The target was a protease inhibitor from rosids.

Target sequence: MTRNQLGPSQLADPSQLAETLIETKSEGKRSLKVTNCKGKSSWPELIGVKGTVAEATIERENPLVDAIIVLEGTPVTRDFLCDRVRVWVNTDGIVTQIPHIG

Starting nanobody (both chains numbered sequentially): QVQLQESGGGLVQAGGSLRLSCAASGRTDSLNAMGWFRQAPGKEREFVAAVLLILDITYYADSVKGRFTISRDNAKNTVFLQMNSLKPEDTAVYYCAGLTDHASPRKLEYYDYWGKGTQVTVSS

Predicted structure:
Amino acid sequence: MTRNQLGPSQLADPSQLAETLIETKSEGKRSLKVTNCKGKSSWPELIGVKGTVAEATIERENPLVDAIIVLEGTPVTRDFLCDRVRVWVNTDGIVTQIPHIG
Amino acid sequence: QVQLQESGGGLVQAGGSLRLSCAASGRTDSLNAMGWFRQAPGKEREFVAAVLLILDITYYADSVKGRFTISRDNAKNTVFLQMNSLKPEDTAVYYCAGLTDHASPRKLEYYDYWGKGTQVTVSS
Repeated sequence: MTRNQLGPSQLADPSQLAETLIETKSEGKRSLKVTNCKGKSSWPELIGVKGTVAEATIERENPLVDAIIVLEGTPVTRDFLCDRVRVWVNTDGIVTQIPHIG
Repeated sequence: QVQLQESGGGLVQAGGSLRLSCAASGRTDSLNAMGWFRQAPGKEREFVAAVLLILDITYYADSVKGRFTISRDNAKNTVFLQMNSLKPEDTAVYYCAGLTDHASPRKLEYYDYWGKGTQVTVSS
């Protein structure tokens, strides 16, 4: 079971209102879904930082999210959660992808 | 299924030490983290410490940092909680827990498997 499961905007109940922010790049256009996720949502500055430092930074800068360290290549669910930031790390524990809410 | 068995609890005077053990059996390869939680009488179960098993990253509640250490044996089926400088406030039932999902290891609601608990009593 996944919490705050991403789906049509009508799947959010009153206590877990969430809409998906999806950045899609196609044919030179960007389209974004409006989202109810609150606070800072992306940390491009954390690429190359130790995952544990990134985790602490993310949770300090947005106390509404849990930062979750995940090793590169790990299969994960394709859902979207407003209270989750996956911090993708290599085997040295270094952040390899921009952390973002989702 | 995973089964978790705690041991090592007991009565100790304030300032003393205890070492808790948690043996995991069954499909232990499904675990992404193992953790310790505790529940004092009349209080909600709270996070104490956890280890993310793939990278051995450790997490501690602020109330125990510097006093408690979580570790694993080389076989990686047993997790330990070394508790030093114990205080009466540390008195609780301590539970070992196992997490299969890629979710925060500090949040009790994400843990799938729980041991029966072991009592730790710290006398003043």

Every structure and every effect on binding reported here was computed, not measured.

In round 1, Tyr59Ile + Ser104Thr made a much weaker predicted binder than the starting design. The binder's Tyr59, in CDR2, had rested against target Glu55 and hydrogen-bonded to it, while Ser104, in CDR3, lay against target Asp66. Isoleucine cannot make that hydrogen bond, and threonine adds a branch near the backbone. The variant had no reliable pose, so neither explanation could be checked. The starting design remained the current lead.

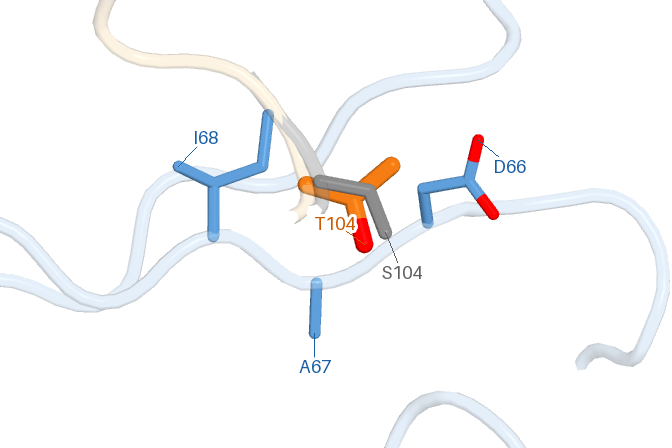
Ser104Thr near target Asp66, Ala67 and Ile68, with the old side chain gray, the new one orange and target residues blue. These views use one predicted model apiece and draw its polar contacts as dashes; a bond that most other predictions lack is treated as absent in the text.

With Ser104Thr + Arg106His in round 2, the binder was predicted to grip far more loosely than the current lead, and again could not be placed with confidence. Its Arg106 had formed a salt bridge with target Glu59, which the shorter, mostly neutral histidine would struggle to keep. Threonine at 104 had now featured in both losses, though never alone.

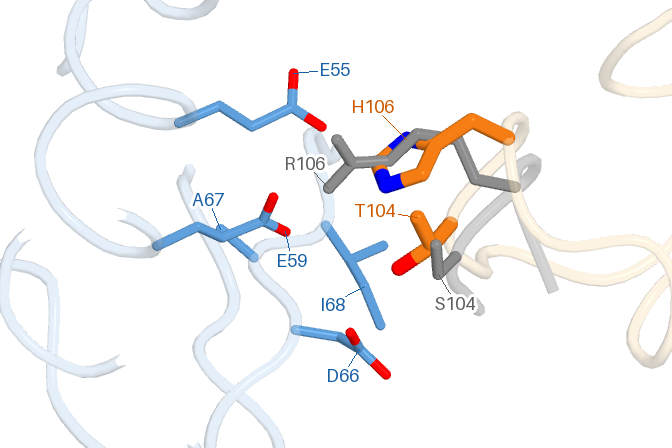
Ser104Thr + Arg106His with target Glu55, Glu59 and Asp66 to Ile68.

Round 3 grafted Leu55Phe + Tyr59Arg onto the current lead and greatly loosened its predicted grip. The binder's Leu55, in CDR2, had grazed target Ile69, Leu71, Val89 and Thr91, a largely nonpolar patch. Phenylalanine might have filled it and arginine might have paired with target Glu55, but no dependable pose emerged to show either. The pair was dropped.

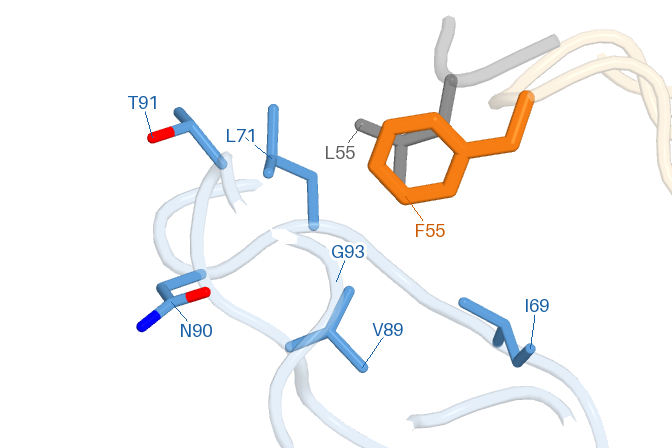
Leu55Phe with target Ile69, Leu71, Val89 and Thr91.

In round 4, His102Pro + Ser104Lys was a large gain for predicted binding. The binder's His102 had touched only target Thr74, whereas proline also settled against Val70. Lys104 kept serine's contact with target Asp66, added salt bridges to the helix residues Glu55 and Glu59, and hydrogen-bonded to the backbone of Ala67. A long, positive side chain seemed well suited to this acidic cluster, and a nonpolar ring to the valine. Elsewhere, the binder's Leu55 closed on target Val89, and its Tyr110 lost a hydrogen bond to target Arg3. The two substitutions shared the credit, and the variant became the current lead.

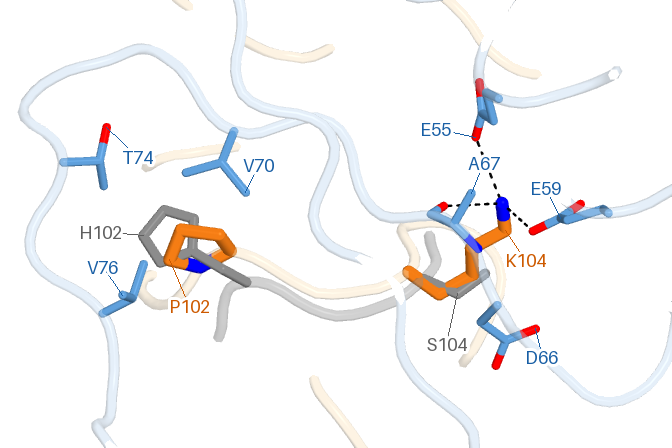
His102Pro + Ser104Lys with target Glu55, Glu59, Asp66, Ala67, Val70 and Thr74.

Round 5, Leu52Met + Tyr59Met, came out as a binder predicted to be far looser than the current lead. In CDR2, Leu52 had sat against target Ile69 and Tyr59 against target Glu55. Two flexible methionines may have replaced those shapes poorly, and neither offered tyrosine's hydroxyl. The variant had no trustworthy pose and was set aside.

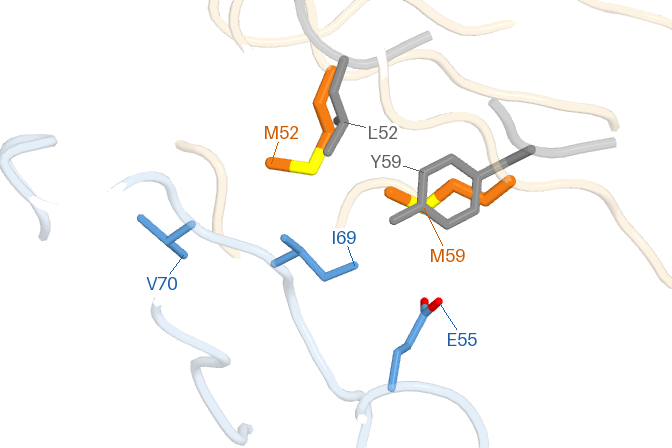
Leu52Met + Tyr59Met with target Glu55, Ile69 and Val70.

For Pro102Met + Glu109Gln in round 6, predicted affinity declined sharply. Methionine touched the same target residues as proline, Val70 and Thr74, and binder position 109 made no lasting contact either way. However, the binder's Leu55 came away from target Leu71 and Val89. Proline's rigidity may have helped seat the binder, although the charge removed at 109 could also have mattered.

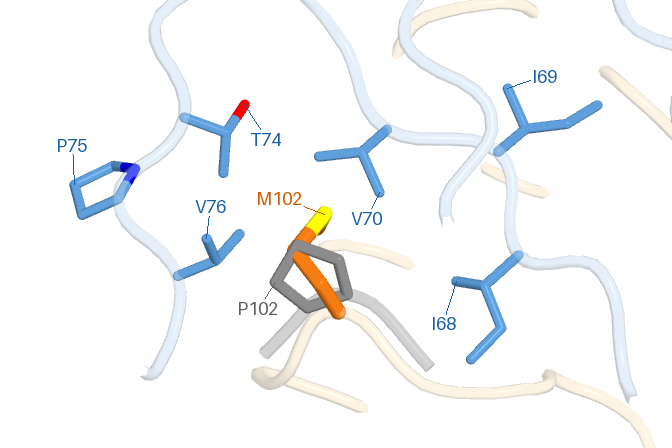
Pro102Met with target Val70, Thr74 and their neighbors.

In round 7, Asn32Thr + Asp101Leu made a stronger predicted binder than the current lead. Neither original residue had touched the target consistently. Thr32, in CDR1, now brushed target Thr74, and Leu101, in CDR3, brushed Pro75 and Thr77. Less polar side chains may have sat more comfortably beside this uncharged target loop, but such faint contacts explained little. Both substitutions were carried forward.

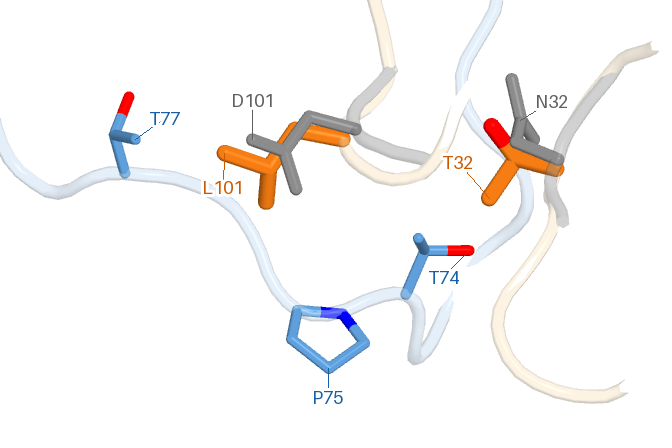
Asn32Thr + Asp101Leu with target Thr74, Pro75 and Thr77.

Once Tyr59Ile + Ala103Pro was made in round 8, the binder was expected to grip much more loosely than the current lead. The hydrogen bond from Tyr59 to target Glu55 was again given up. The binder's Ala103 had only skimmed target Ile68, but a second consecutive proline could have distorted CDR3. No pose was credible, as with every earlier replacement of Tyr59, though each had come with another substitution.

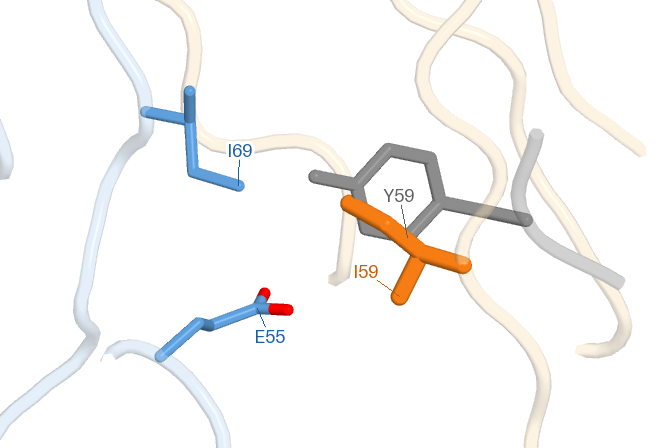
Tyr59Ile with target Glu55 and Ile69.

Adding Leu52Gln + Leu101Ile in round 9 greatly loosened the predicted grip. Polar glutamine kept only a trace of leucine's contact with target Ile69, and Ile101 lost the light touch on target Pro75 and Thr77. The binder's Leu55 also left target Leu71, Val89 and Thr91, suggesting that the nonpolar CDR2 contacts depended on one another. The current lead stood.

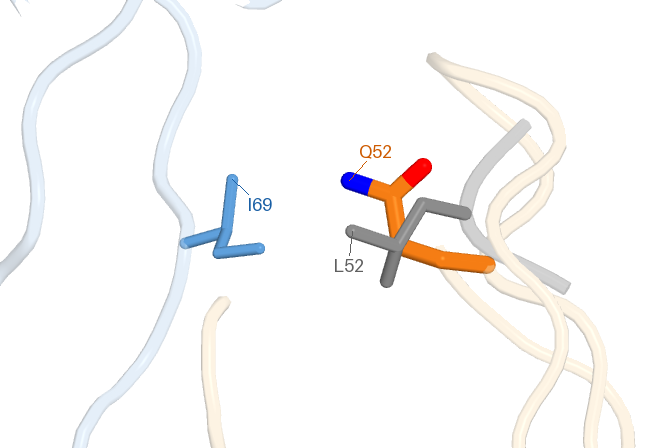
Leu52Gln with target Ile69.

In round 10, Ala103Gly + Lys107Asp was a heavy loss for predicted binding. Glycine skimmed target Ile68 as alanine had. The binder's Lys107 had formed a salt bridge with target Asp66, so aspartate put two negative charges close together. Its Lys104 now paired with Asp66 and lost its bonds to target Glu55 and the Ala67 backbone, while its Ile57 left target Ile69. Repulsion was the likelier cause, though glycine may also have slackened the loop.

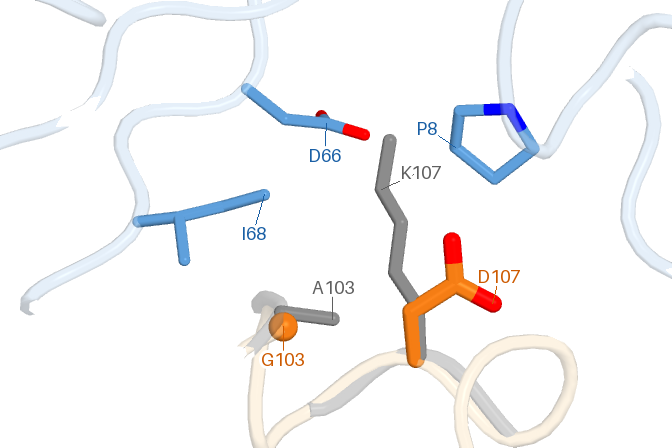
Ala103Gly + Lys107Asp with target Pro8, Asp66 and Ile68, the old binder laid onto the new pose.

Round 11, Asp56Gly + Tyr110Lys, gave a binder predicted to be tighter than the current lead. Neither position, in CDR2 and CDR3 respectively, held a stable target contact before or after, so contacts did not explain the gain. Both substitutions made the binder more positive, which might have suited the target's acidic cluster from a distance. This variant became the current lead.

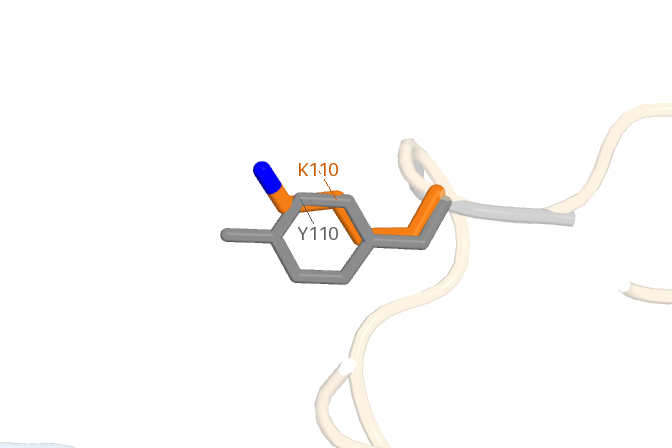
Tyr110Lys, with no target residue close enough to be drawn.

For Ala103Leu + Lys104Ser in round 12, computed affinity fell steeply. The larger Leu103 still only skimmed target Ile68. Serine hydrogen-bonded to target Asp66 and touched Ile68, but lost lysine's salt bridges and backbone bond. The binder's Arg106 paired with target Glu55, Glu59 and Asp66, evidently without making up the difference, and its Pro102 lost contact with target Val76. The pair was dropped.

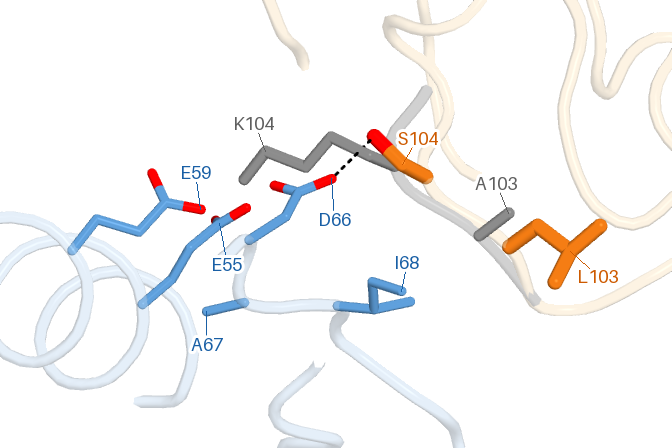
Ala103Leu + Lys104Ser with target Glu55, Glu59 and Asp66 to Ile68.

In round 13, Leu55Lys + Ala103Thr made a far weaker predicted binder than the current lead, with no convincing pose. The binder's Leu55 had nestled against target Leu71, Val89 and Thr91, where a charge would probably be costly to bury. Threonine, however, could not be cleared: every replacement of Ala103 had accompanied a large loss, despite alanine's faint contact with target Ile68.

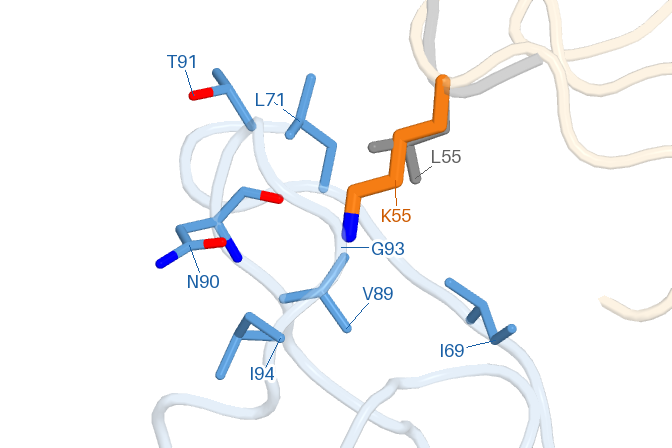
Leu55Lys with target Leu71, Val89 and Thr91, the variant laid onto the earlier design's pose.

With Leu55Pro + Lys104Arg in round 14, the binder was predicted to hold more loosely than the current lead. Proline kept target Val89 and Thr91 and reached Gly93 but lost Leu71, while the binder's Ile54 gained contact with Thr91. Arginine formed a salt bridge with target Asp66 instead of Glu55 and Glu59, and missed the Ala67 backbone. Positive charge alone did not reproduce lysine's contacts, perhaps because arginine's broad tip fitted differently.

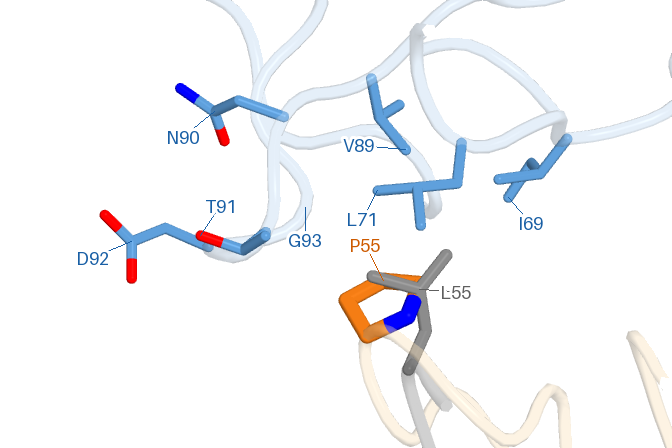
Leu55Pro with target Leu71, Val89, Thr91 and Gly93.

Grafting Leu52Phe + Lys104Asn onto the current lead in round 15 weakened its modelled grip. Phenylalanine, although larger than leucine, made only glancing contact with target Ile69. The short, neutral asparagine offered a hydrogen bond to target Asp66 in place of lysine's network. The binder's Arg106 picked up a salt bridge with target Glu55, which apparently did not compensate.

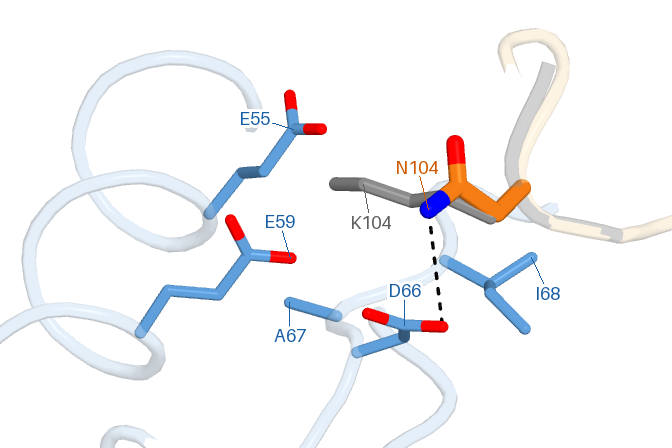
Lys104Asn with target Glu55, Glu59 and Asp66 to Ile68.

In round 16, Leu52Tyr + Lys104Ser was a loss for predicted binding. Tyrosine lay against target Ile69 and added a hydrogen bond to its backbone, but serine merely grazed target Ile68. The missing lysine contacts plausibly drove the decline, which left the merit of tyrosine at 52 unsettled. Neither substitution was kept.

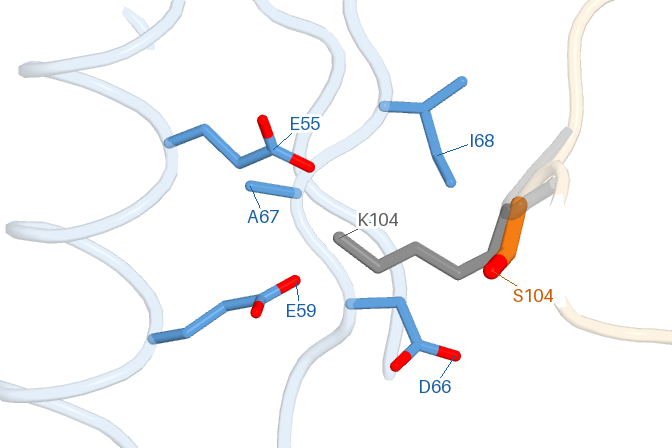
Lys104Ser with target Glu55, Glu59 and Asp66 to Ile68.

Round 17, Leu101Asn + Pro102Ser, yielded a binder predicted to be looser than the current lead. Asparagine lost leucine's slight contact with target Pro75 and Thr77. Proline had covered target Val70, Thr74 and Val76, whereas serine kept only Val70. A small polar residue probably supplied too little nonpolar surface there, as well as less rigidity.

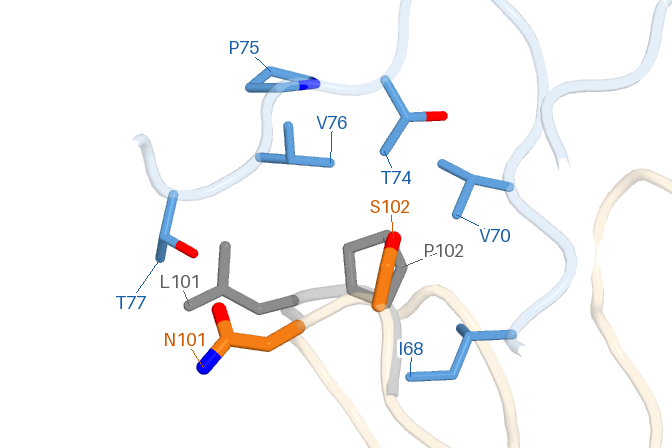
Leu101Asn + Pro102Ser with target Val70 and Thr74 to Thr77.

For Leu101Gln + Lys107Tyr in round 18, predicted affinity held about steady. Glutamine brushed target Pro75, Val76 and Thr77, much like leucine. Tyrosine replaced the salt bridge to target Asp66 with a hydrogen bond and close packing, while the binder's Arg106 took up a salt bridge to that aspartate. Position 101 therefore seemed not to require a nonpolar residue, nor 107 a positive one. The current lead was retained.

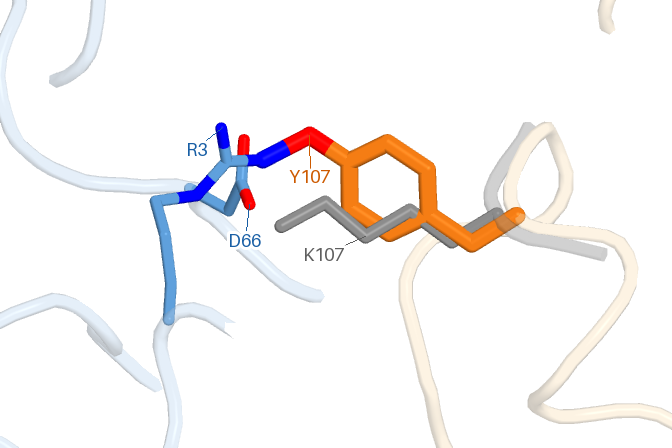
Lys107Tyr with target Arg3 and Asp66.

In round 19, Pro102His + Lys104Ser made a much weaker predicted binder than the current lead. Restoring these starting residues left His102 touching only target Thr74 and Ser104 only target Asp66. The binder's Ile54 and Leu55 also lost target Leu71 and Val89, respectively. Its Arg106 bridged to target Glu55 and Glu59, again without rescuing the variant, which supported the value of the round 4 pair.

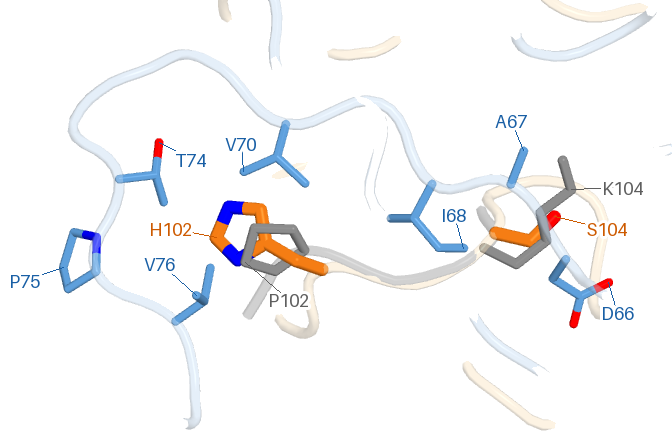
Pro102His + Lys104Ser with target Asp66, Ala67, Val70, Thr74 and Val76.

The best design overall came from round 11 and carried Asn32Thr + Asp56Gly + Asp101Leu + His102Pro + Ser104Lys + Tyr110Lys. It was predicted to bind far better than the start, with a confidently modelled interface.

Final sequence: QVQLQESGGGLVQAGGSLRLSCAASGRTDSLTAMGWFRQAPGKEREFVAAVLLILGITYYADSVKGRFTISRDNAKNTVFLQMNSLKPEDTAVYYCAGLTLPAKPRKLEKYDYWGKGTQVTVSS

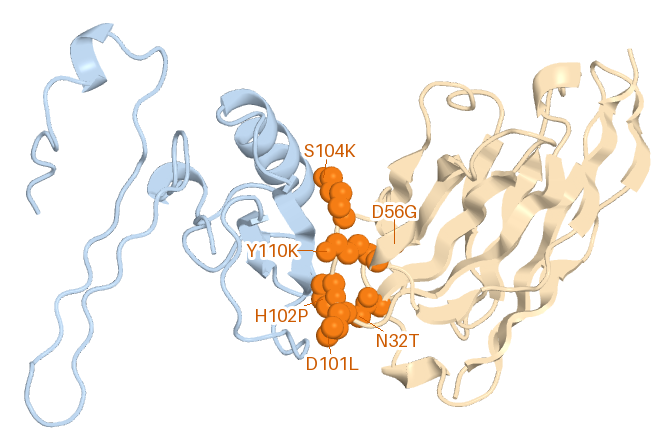
The final complex, with the target pale blue, the binder pale orange and side chains that differ from the start as orange spheres.

Since substitutions always came in pairs, preferences at single positions remained inferences. The predictions favored a binder that met the target's acidic cluster with lysine at 104, reaching Glu55, Glu59 and the Ala67 backbone. They also favored the binder's Tyr59 bonding to target Glu55, and a partner for target Asp66 at 107, either lysine or possibly tyrosine. The target's nonpolar surface was best covered by aliphatic CDR2 residues: Leu52 on Ile69, Ile54 on Leu71, Leu55 on Leu71, Val89 and Thr91, and Ile57 on Thr52 and Ile69. In CDR3, a rigid Pro102 against target Val70, Thr74 and Val76 was preferred, followed by alanine at 103. The predictions argued against negative charge beside target Asp66, against glutamine at binder position 52 or lysine at 55, and against giving up Tyr59, Pro102 or Lys104, even for arginine at 104.